Designing a minibinder for a DUF503 protein

The binder covers a patch of strand, loop and helix on its target, a DUF503 domain-containing protein from Bacillota. One part of this surface is rich in aromatic rings, and another in acidic side chains. Every structure and binding effect described here is predicted by computer, not measured.

Target sequence: MFVGVCTLELYIFHAYSLKDKRQVIKSIIDRLKSRYNISVAEVGQNDVWNKSEIGISCVSNSKSQINEVFNKIVDFIDNDERVEITNMEMEIW

Starting binder, 81 residues: SEEEYRRKIEELMRTAESEAIRRKAEKVYRLVESGNLEEAINELFDEKGLSAEERDSEDNIRLIKAVFKLIRKIERRRAAQ

Structure prediction before any mutation:
Amino acid sequence: MFVGVCTLELYIFHAYSLKDKRQVIKSIIDRLKSRYNISVAEVGQNDVWNKSEIGISCVSNSKSQINEVFNKIVDFIDNDERVEITNMEMEIW
Amino acid sequence: SEEEYRRKIEELMRTAESEAIRRKAEKVYRLVESGNLEEAINELFDEKGLSAEERDSEDNIRLIKAVFKLIRKIERRRAAQ
């Protein structure tokens, strides 16, 4: 059994309040949950309106499946014009 | 591809409406090309000399996106060795 852990730092464009940021982050989180069998939440930068830290976990019996899921998530976020990935860390336990 | 994002940055160096953004694009591009990726990120987010309007402009957003995507491709290529 393998557990993948991915941390993404996001910069949010055109956020002028914490509410603006939270709407964008919730939208991204909800869409990720609907597409992938993962656990995901904002885990940092909660009080900053132009930045967010997203934590993601994925369980599988295959390391390559975990890597594939995380790569698809990165590509999904890359296509979102509202944000940019500014840092990414991945580990498989 | 890396070339696609390099072209986007080079275009902003010439065509961004704000001279401050054009200069930022040039400085960041030089840092990326010299391999100084952390310094490029620091320069990219340095808002000294930018108005709020320039910071929120389409050109600045395009620059930020192109630079981070280019840097990520460079890092992936190096890790694939």

In the aromatic patch, binder Phe45 rests against target Tyr11 and nearby Thr86, while binder Asp56, in helix 4, meets target Tyr16. Binder helix 5 supplies the rest. Its Ile61 and Ile64 cover target Phe13, its Phe68 lies over target Glu84 and Thr86, and its Lys65, Lys69 and Arg72 face the acidic patch around target Asp78 and Glu84. Each mutant is made from, and compared with, the best design so far, called the parent.

Problem. True or false: mutating Lys65 to Arg and Arg72 to Lys loosens predicted binding.

Solution. True, by a wide margin. In the parent, Lys65 forms a salt bridge with target Glu84, and Arg72 with target Asp78 and Glu84. The mutant keeps both positive charges, yet cannot be placed reliably on the target. Charge alone seems insufficient, though either mutation could be responsible.

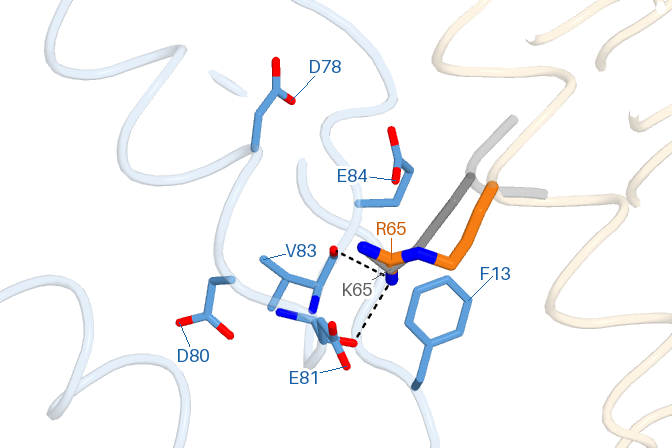
Binder Lys65 to Arg, with the old side chain gray, the new one orange, and target residues including Phe13, Glu81 and Glu84 blue. Dashes in these pictures mark polar contacts in a single prediction; the discussion ignores those that don't recur across predictions.

Problem. For predicted binding, is Lys69 to His with Arg72 to Lys an improvement or a regression?

Solution. A large regression. The parent's Lys69 and Arg72 both pair with target Asp78 and Glu84, while the mutant has no dependable bound arrangement. Histidine is short and mostly neutral, and lysine lacks arginine's broad hydrogen-bonding head, so both may serve these acids poorly.

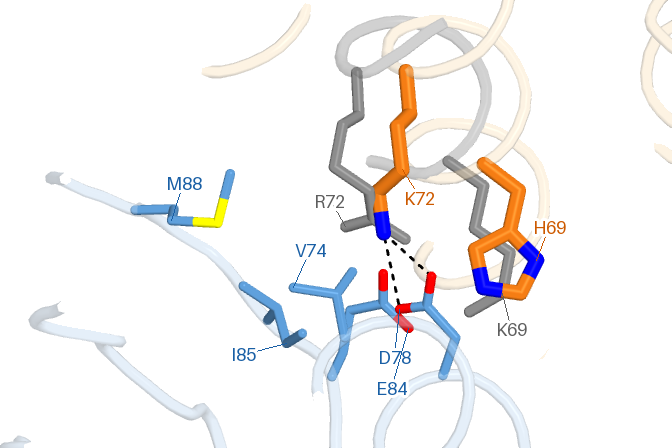
Binder Lys69 to His and Arg72 to Lys, near target Asp78, Glu84 and Met88.

Problem. What does Lys69 to Glu with Arg72 to Val do to the modelled strength of the complex?

Solution. It weakens it greatly, leaving the binder's position uncertain. Neither new residue can form the old salt bridges to target Asp78 and Glu84. Glutamate probably repels those acids, while valine is short and uncharged.

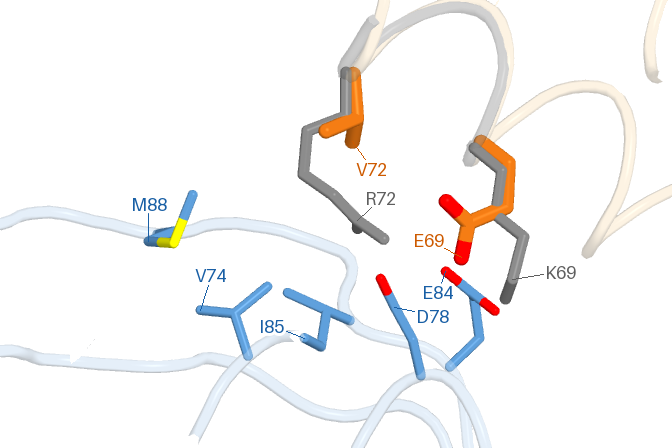
Binder Lys69 to Glu and Arg72 to Val, overlaid on the parent's pose beside target Asp78, Glu84 and Met88.

Problem. Compared with the parent, does Lys65 to Arg alone improve predicted binding?

Solution. Yes, and this mutant becomes the parent. Like lysine, Arg65 touches target Phe13 and Glu81 and pairs with Glu84, but its hydrogen bonding moves from the target backbone at Asp80 and Val83 to Asp78. Arginine's reach may suit this site. The result also points to Arg72 to Lys as the harmful mutation in the first mutant.

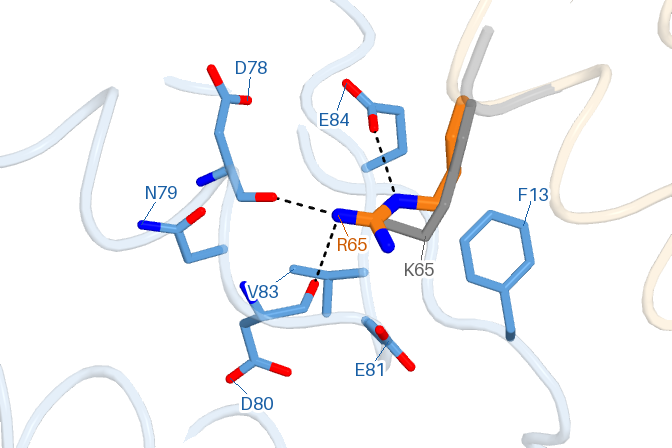
Binder Lys65 to Arg among target Phe13, Asp78, Glu81 and Glu84.

Problem. True or false: the Ile61 to Tyr mutant is expected to bind less tightly than the parent.

Solution. True. Tyrosine meets target Phe13 and His14 as isoleucine does, but other contacts shift. Binder Asp56 loses its hydrogen bond to target Tyr16, and binder Arg65 trades the backbone of target Asp78 for that of Glu81. Binder Glu58 and Arg72 gain hydrogen bonds to target His14 and the Ile85 backbone, respectively. The bulky ring may force an unfavorable adjustment overall.

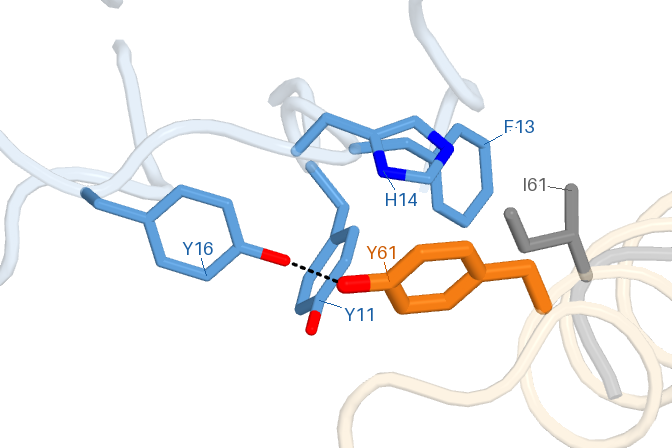
Binder Ile61 to Tyr beside target Phe13, His14 and Tyr16.

Problem. Is Ile61 to Phe with Phe68 to Asn a step forward or back for computed binding?

Solution. A long step back, with no trustworthy placement of the binder. Phenylalanine adds bulk where Ile61 meets target Phe13 and His14, while small, polar asparagine replaces the ring covering the target strand at Thr86. Crowding, lost packing or both could be responsible.

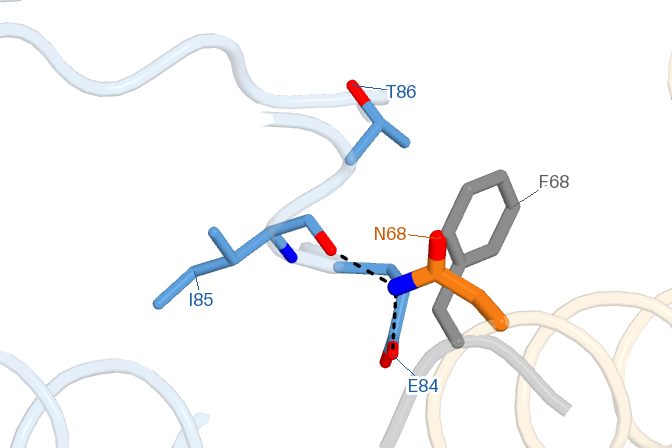
Binder Phe68 to Asn by target Glu84, Ile85 and Thr86.

Problem. How does Arg72 to Ala affect the predicted strength of the complex?

Solution. It weakens it sharply, and no convincing complex emerges. Alanine has neither the charge to pair with target Asp78 and Glu84 nor arginine's length to lie against target Met88. Since this mutation stands alone, Arg72 appears to be an anchor.

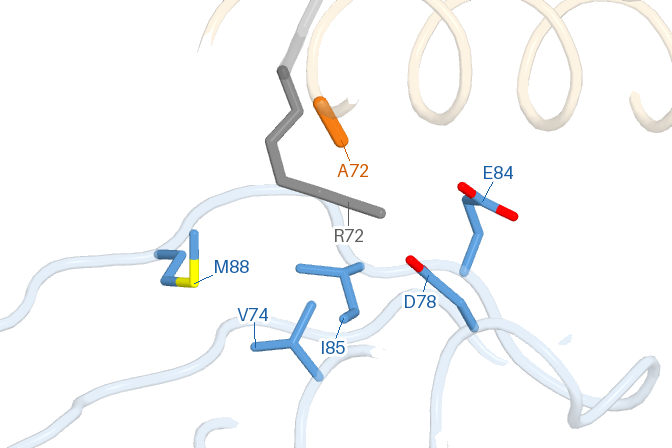
Binder Arg72 to Ala near target Asp78, Glu84 and Met88.

Problem. Does Asp56 to Arg improve on the parent's modelled binding?

Solution. No, it declines. Arginine still rests against target Tyr16 but loses aspartate's hydrogen bond to it. A carboxylate can accept a hydrogen bond and arginine's side chain cannot, which suggests that this site prefers an acceptor.

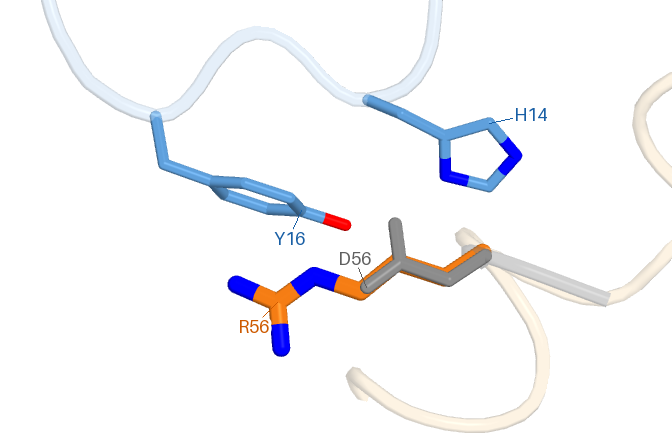
Binder Asp56 to Arg beside target His14 and Tyr16.

Problem. True or false: Ile64 to Ala lowers predicted affinity.

Solution. True, and severely. Ile64 presses against the ring of target Phe13, and with alanine there the binder has no well-defined position. A lone methyl group probably leaves too much of that hydrophobic ring uncovered.

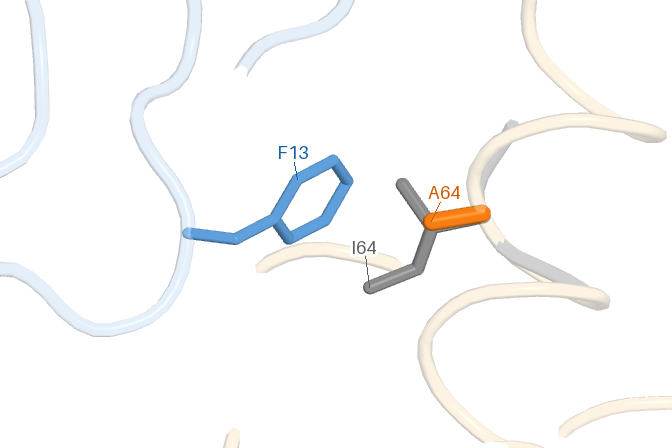
Binder Ile64 to Ala next to target Phe13.

Problem. In modelled binding, is Arg72 to Phe an improvement or a regression?

Solution. A major regression, with the binding mode unresolved. Phenylalanine could in principle touch target Met88, but cannot replace the salt bridges to target Asp78 and Glu84. Taken with the lysine, valine and alanine mutants, this suggests that position 72 needs arginine's charge and shape together.

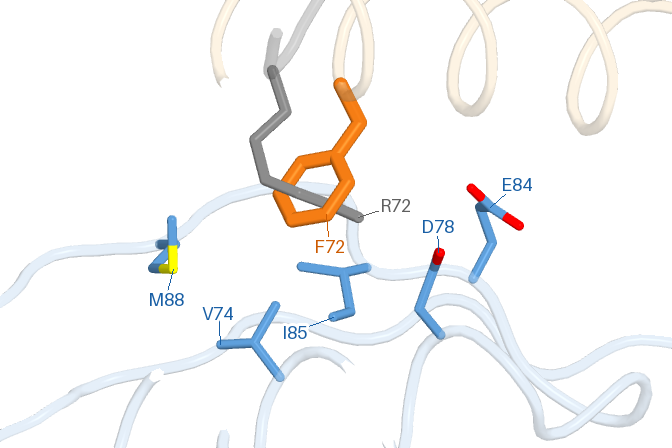
Binder Arg72 to Phe near target Val74, Asp78, Glu84 and Met88.

Problem. What does Ile61 to Val with Lys69 to Arg do to the computed strength of the complex?

Solution. It strengthens it, and both mutations pass into the parent. Val61 keeps contact with target Phe13 but releases His14. Arg69 retains the salt bridges to target Asp78 and Glu84, adding packing against Glu84 and a hydrogen bond to the Asp78 backbone. Binder Arg65 moves its backbone bonding from target Asp78 to Glu81 and Val83, and stops packing against Phe13 and Glu81. The richer polar network may explain the gain, but neither mutation is tested alone.

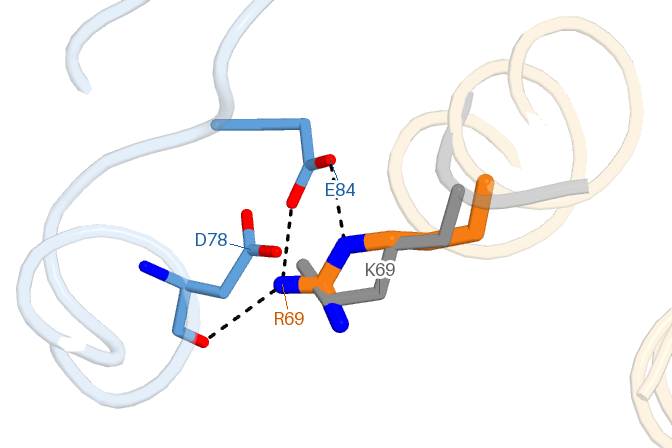
Binder Lys69 to Arg with target Asp78 and Glu84.

Problem. Relative to the parent, is predicted binding better with Asp56 to Trp and Ile64 to Trp?

Solution. No, it is far worse. Trp56 spreads over target Tyr11, Phe13, His14 and Tyr16, and Trp64 reaches target Tyr11 and Thr86 as well as Phe13. However, the hydrogen bond to target Tyr16 disappears, binder Phe45 leaves target Tyr11, and binder Arg72 loses its salt bridge to target Glu84. The added bulk seems to displace more valuable interactions.

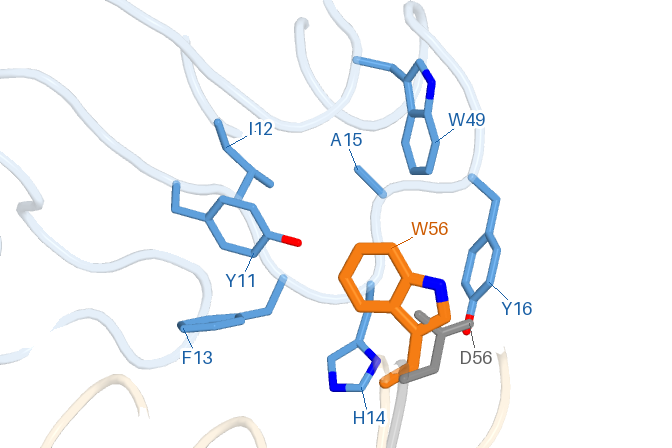
Binder Asp56 to Trp among target Tyr11, Phe13, His14 and Tyr16.

Problem. True or false: the Arg65 to Trp mutant is predicted to hold the target less tightly.

Solution. True, much less tightly, and its placement is unreliable. Arg65 pairs with target Glu84 and donates hydrogen bonds to the target backbone at Glu81 and Val83. A rigid, neutral indole is unlikely to reproduce this network.

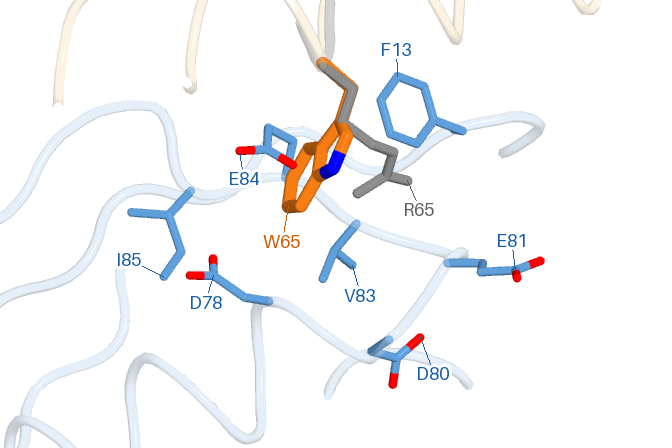
Binder Arg65 to Trp, overlaid on the parent's pose near target Glu81, Val83 and Glu84.

Problem. Is Arg69 to Tyr a gain or a loss for expected binding?

Solution. A heavy loss, with no clear bound structure. Tyrosine cannot form arginine's salt bridges to target Asp78 and Glu84. A need for positive charge at position 69 would also fit the earlier mutants carrying histidine or glutamate there.

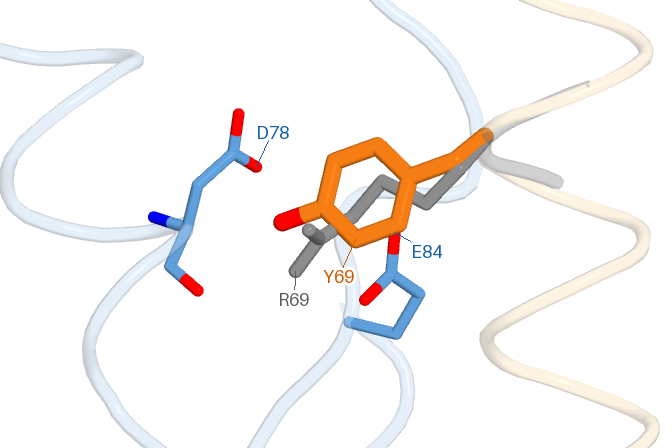
Binder Arg69 to Tyr, overlaid on the parent's pose beside target Asp78 and Glu84.

Problem. What happens to the modelled strength of the complex with Asp56 to Ile and Glu58 to Ser?

Solution. It falls. Ile56 touches target Tyr16 without aspartate's hydrogen bond, and Ser58, in helix 5, gives up glutamate's glancing contact with target His14. The missing hydrogen bond is a plausible cause, echoing Asp56 to Arg, although Ser58 may contribute.

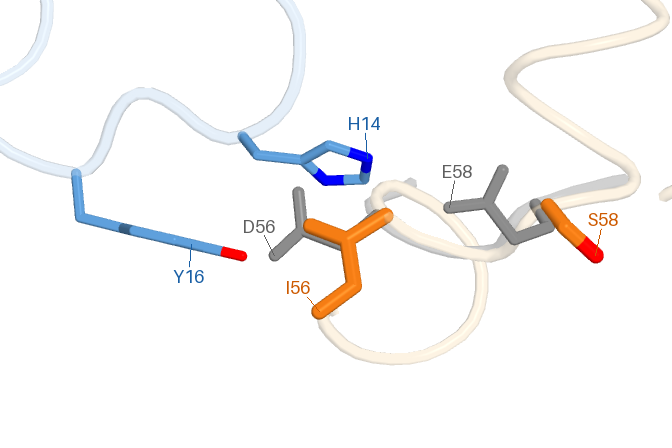
Binder Asp56 to Ile and Glu58 to Ser near target His14 and Tyr16.

Problem. Does Ile64 to Val with Phe68 to Ile give better predicted binding than the parent?

Solution. No, it drops steeply. Val64 still meets target Phe13, and Ile68 keeps target Thr86 while adding Glu84. Binder Phe45 also gains contact with target Thr86. The contacts do not explain the drop, though smaller side chains may fill the interface less snugly.

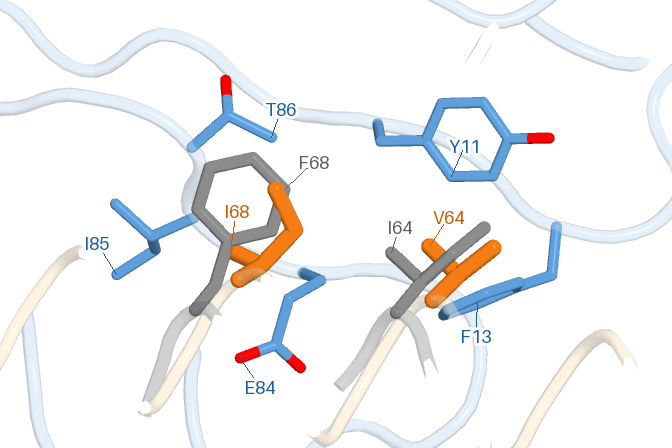
Binder Ile64 to Val and Phe68 to Ile by target Phe13, Glu84 and Thr86.

Problem. True or false: Asp56 to Glu with Glu75 to Lys loosens computed binding.

Solution. False; predicted binding is tighter, and both mutations are kept. Glu56 preserves the hydrogen bond and packing with target Tyr16 and extends both kinds of contact to target His14, probably through its extra length. Lys75, in helix 5, only grazes target Asn87, whereas Glu75 makes no lasting contact. The charge reversal might still suit the acidic patch, so the credit cannot be assigned to either mutation.

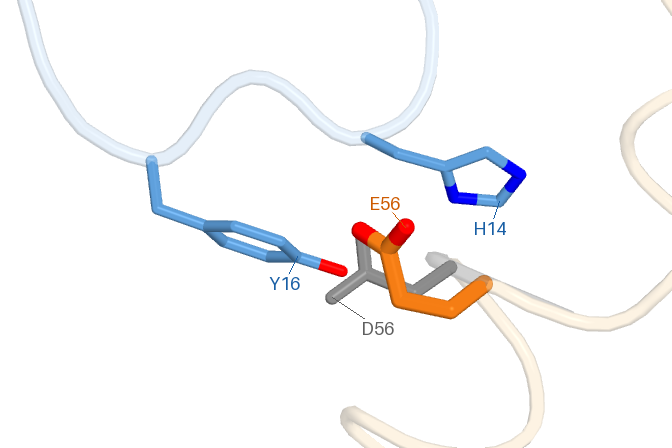
Binder Asp56 to Glu beside target His14 and Tyr16.

This last mutant is the best design overall, with predicted binding far better than the start. It carries Asp56 to Glu, Ile61 to Val, Lys65 to Arg, Lys69 to Arg and Glu75 to Lys.

Final binder: SEEEYRRKIEELMRTAESEAIRRKAEKVYRLVESGNLEEAINELFDEKGLSAEERESEDNVRLIRAVFRLIRKIKRRRAAQ

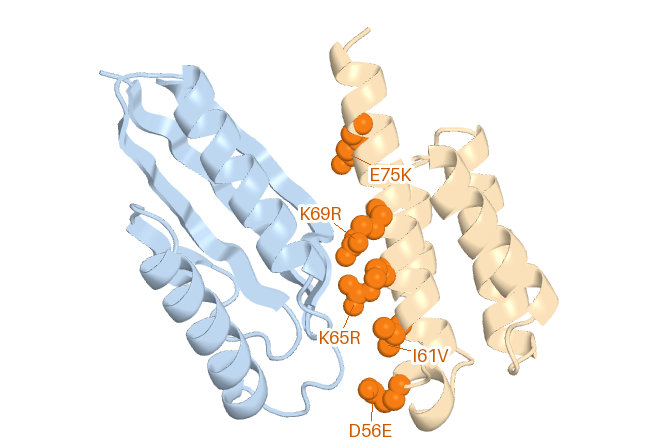
The whole final complex, with the target pale blue, the binder pale orange, and side chains that differ from the start as orange spheres.

Against the acidic patch, the predictions favor arginines at binder positions 65, 69 and 72, which together engage target Asp78, Glu84 and the nearby backbone. Lysine is workable at 65 and 69, but appears not to be at 72. Against the aromatic patch, they favor a carboxylate at binder position 56, where glutamate reaches both target His14 and Tyr16, and branched hydrophobic residues over target Phe13: valine or isoleucine at 61 and isoleucine at 64. Binder Phe45 and Phe68 cover target Tyr11 and Thr86, though the first is never mutated and the second only in pairs.

The predictions disfavor neutral or acidic replacements for the arginines, loss of the hydrogen-bond acceptor at 56, trimming Ile64, and large rings at 56, 61 or 64, even when those rings touch more of the target.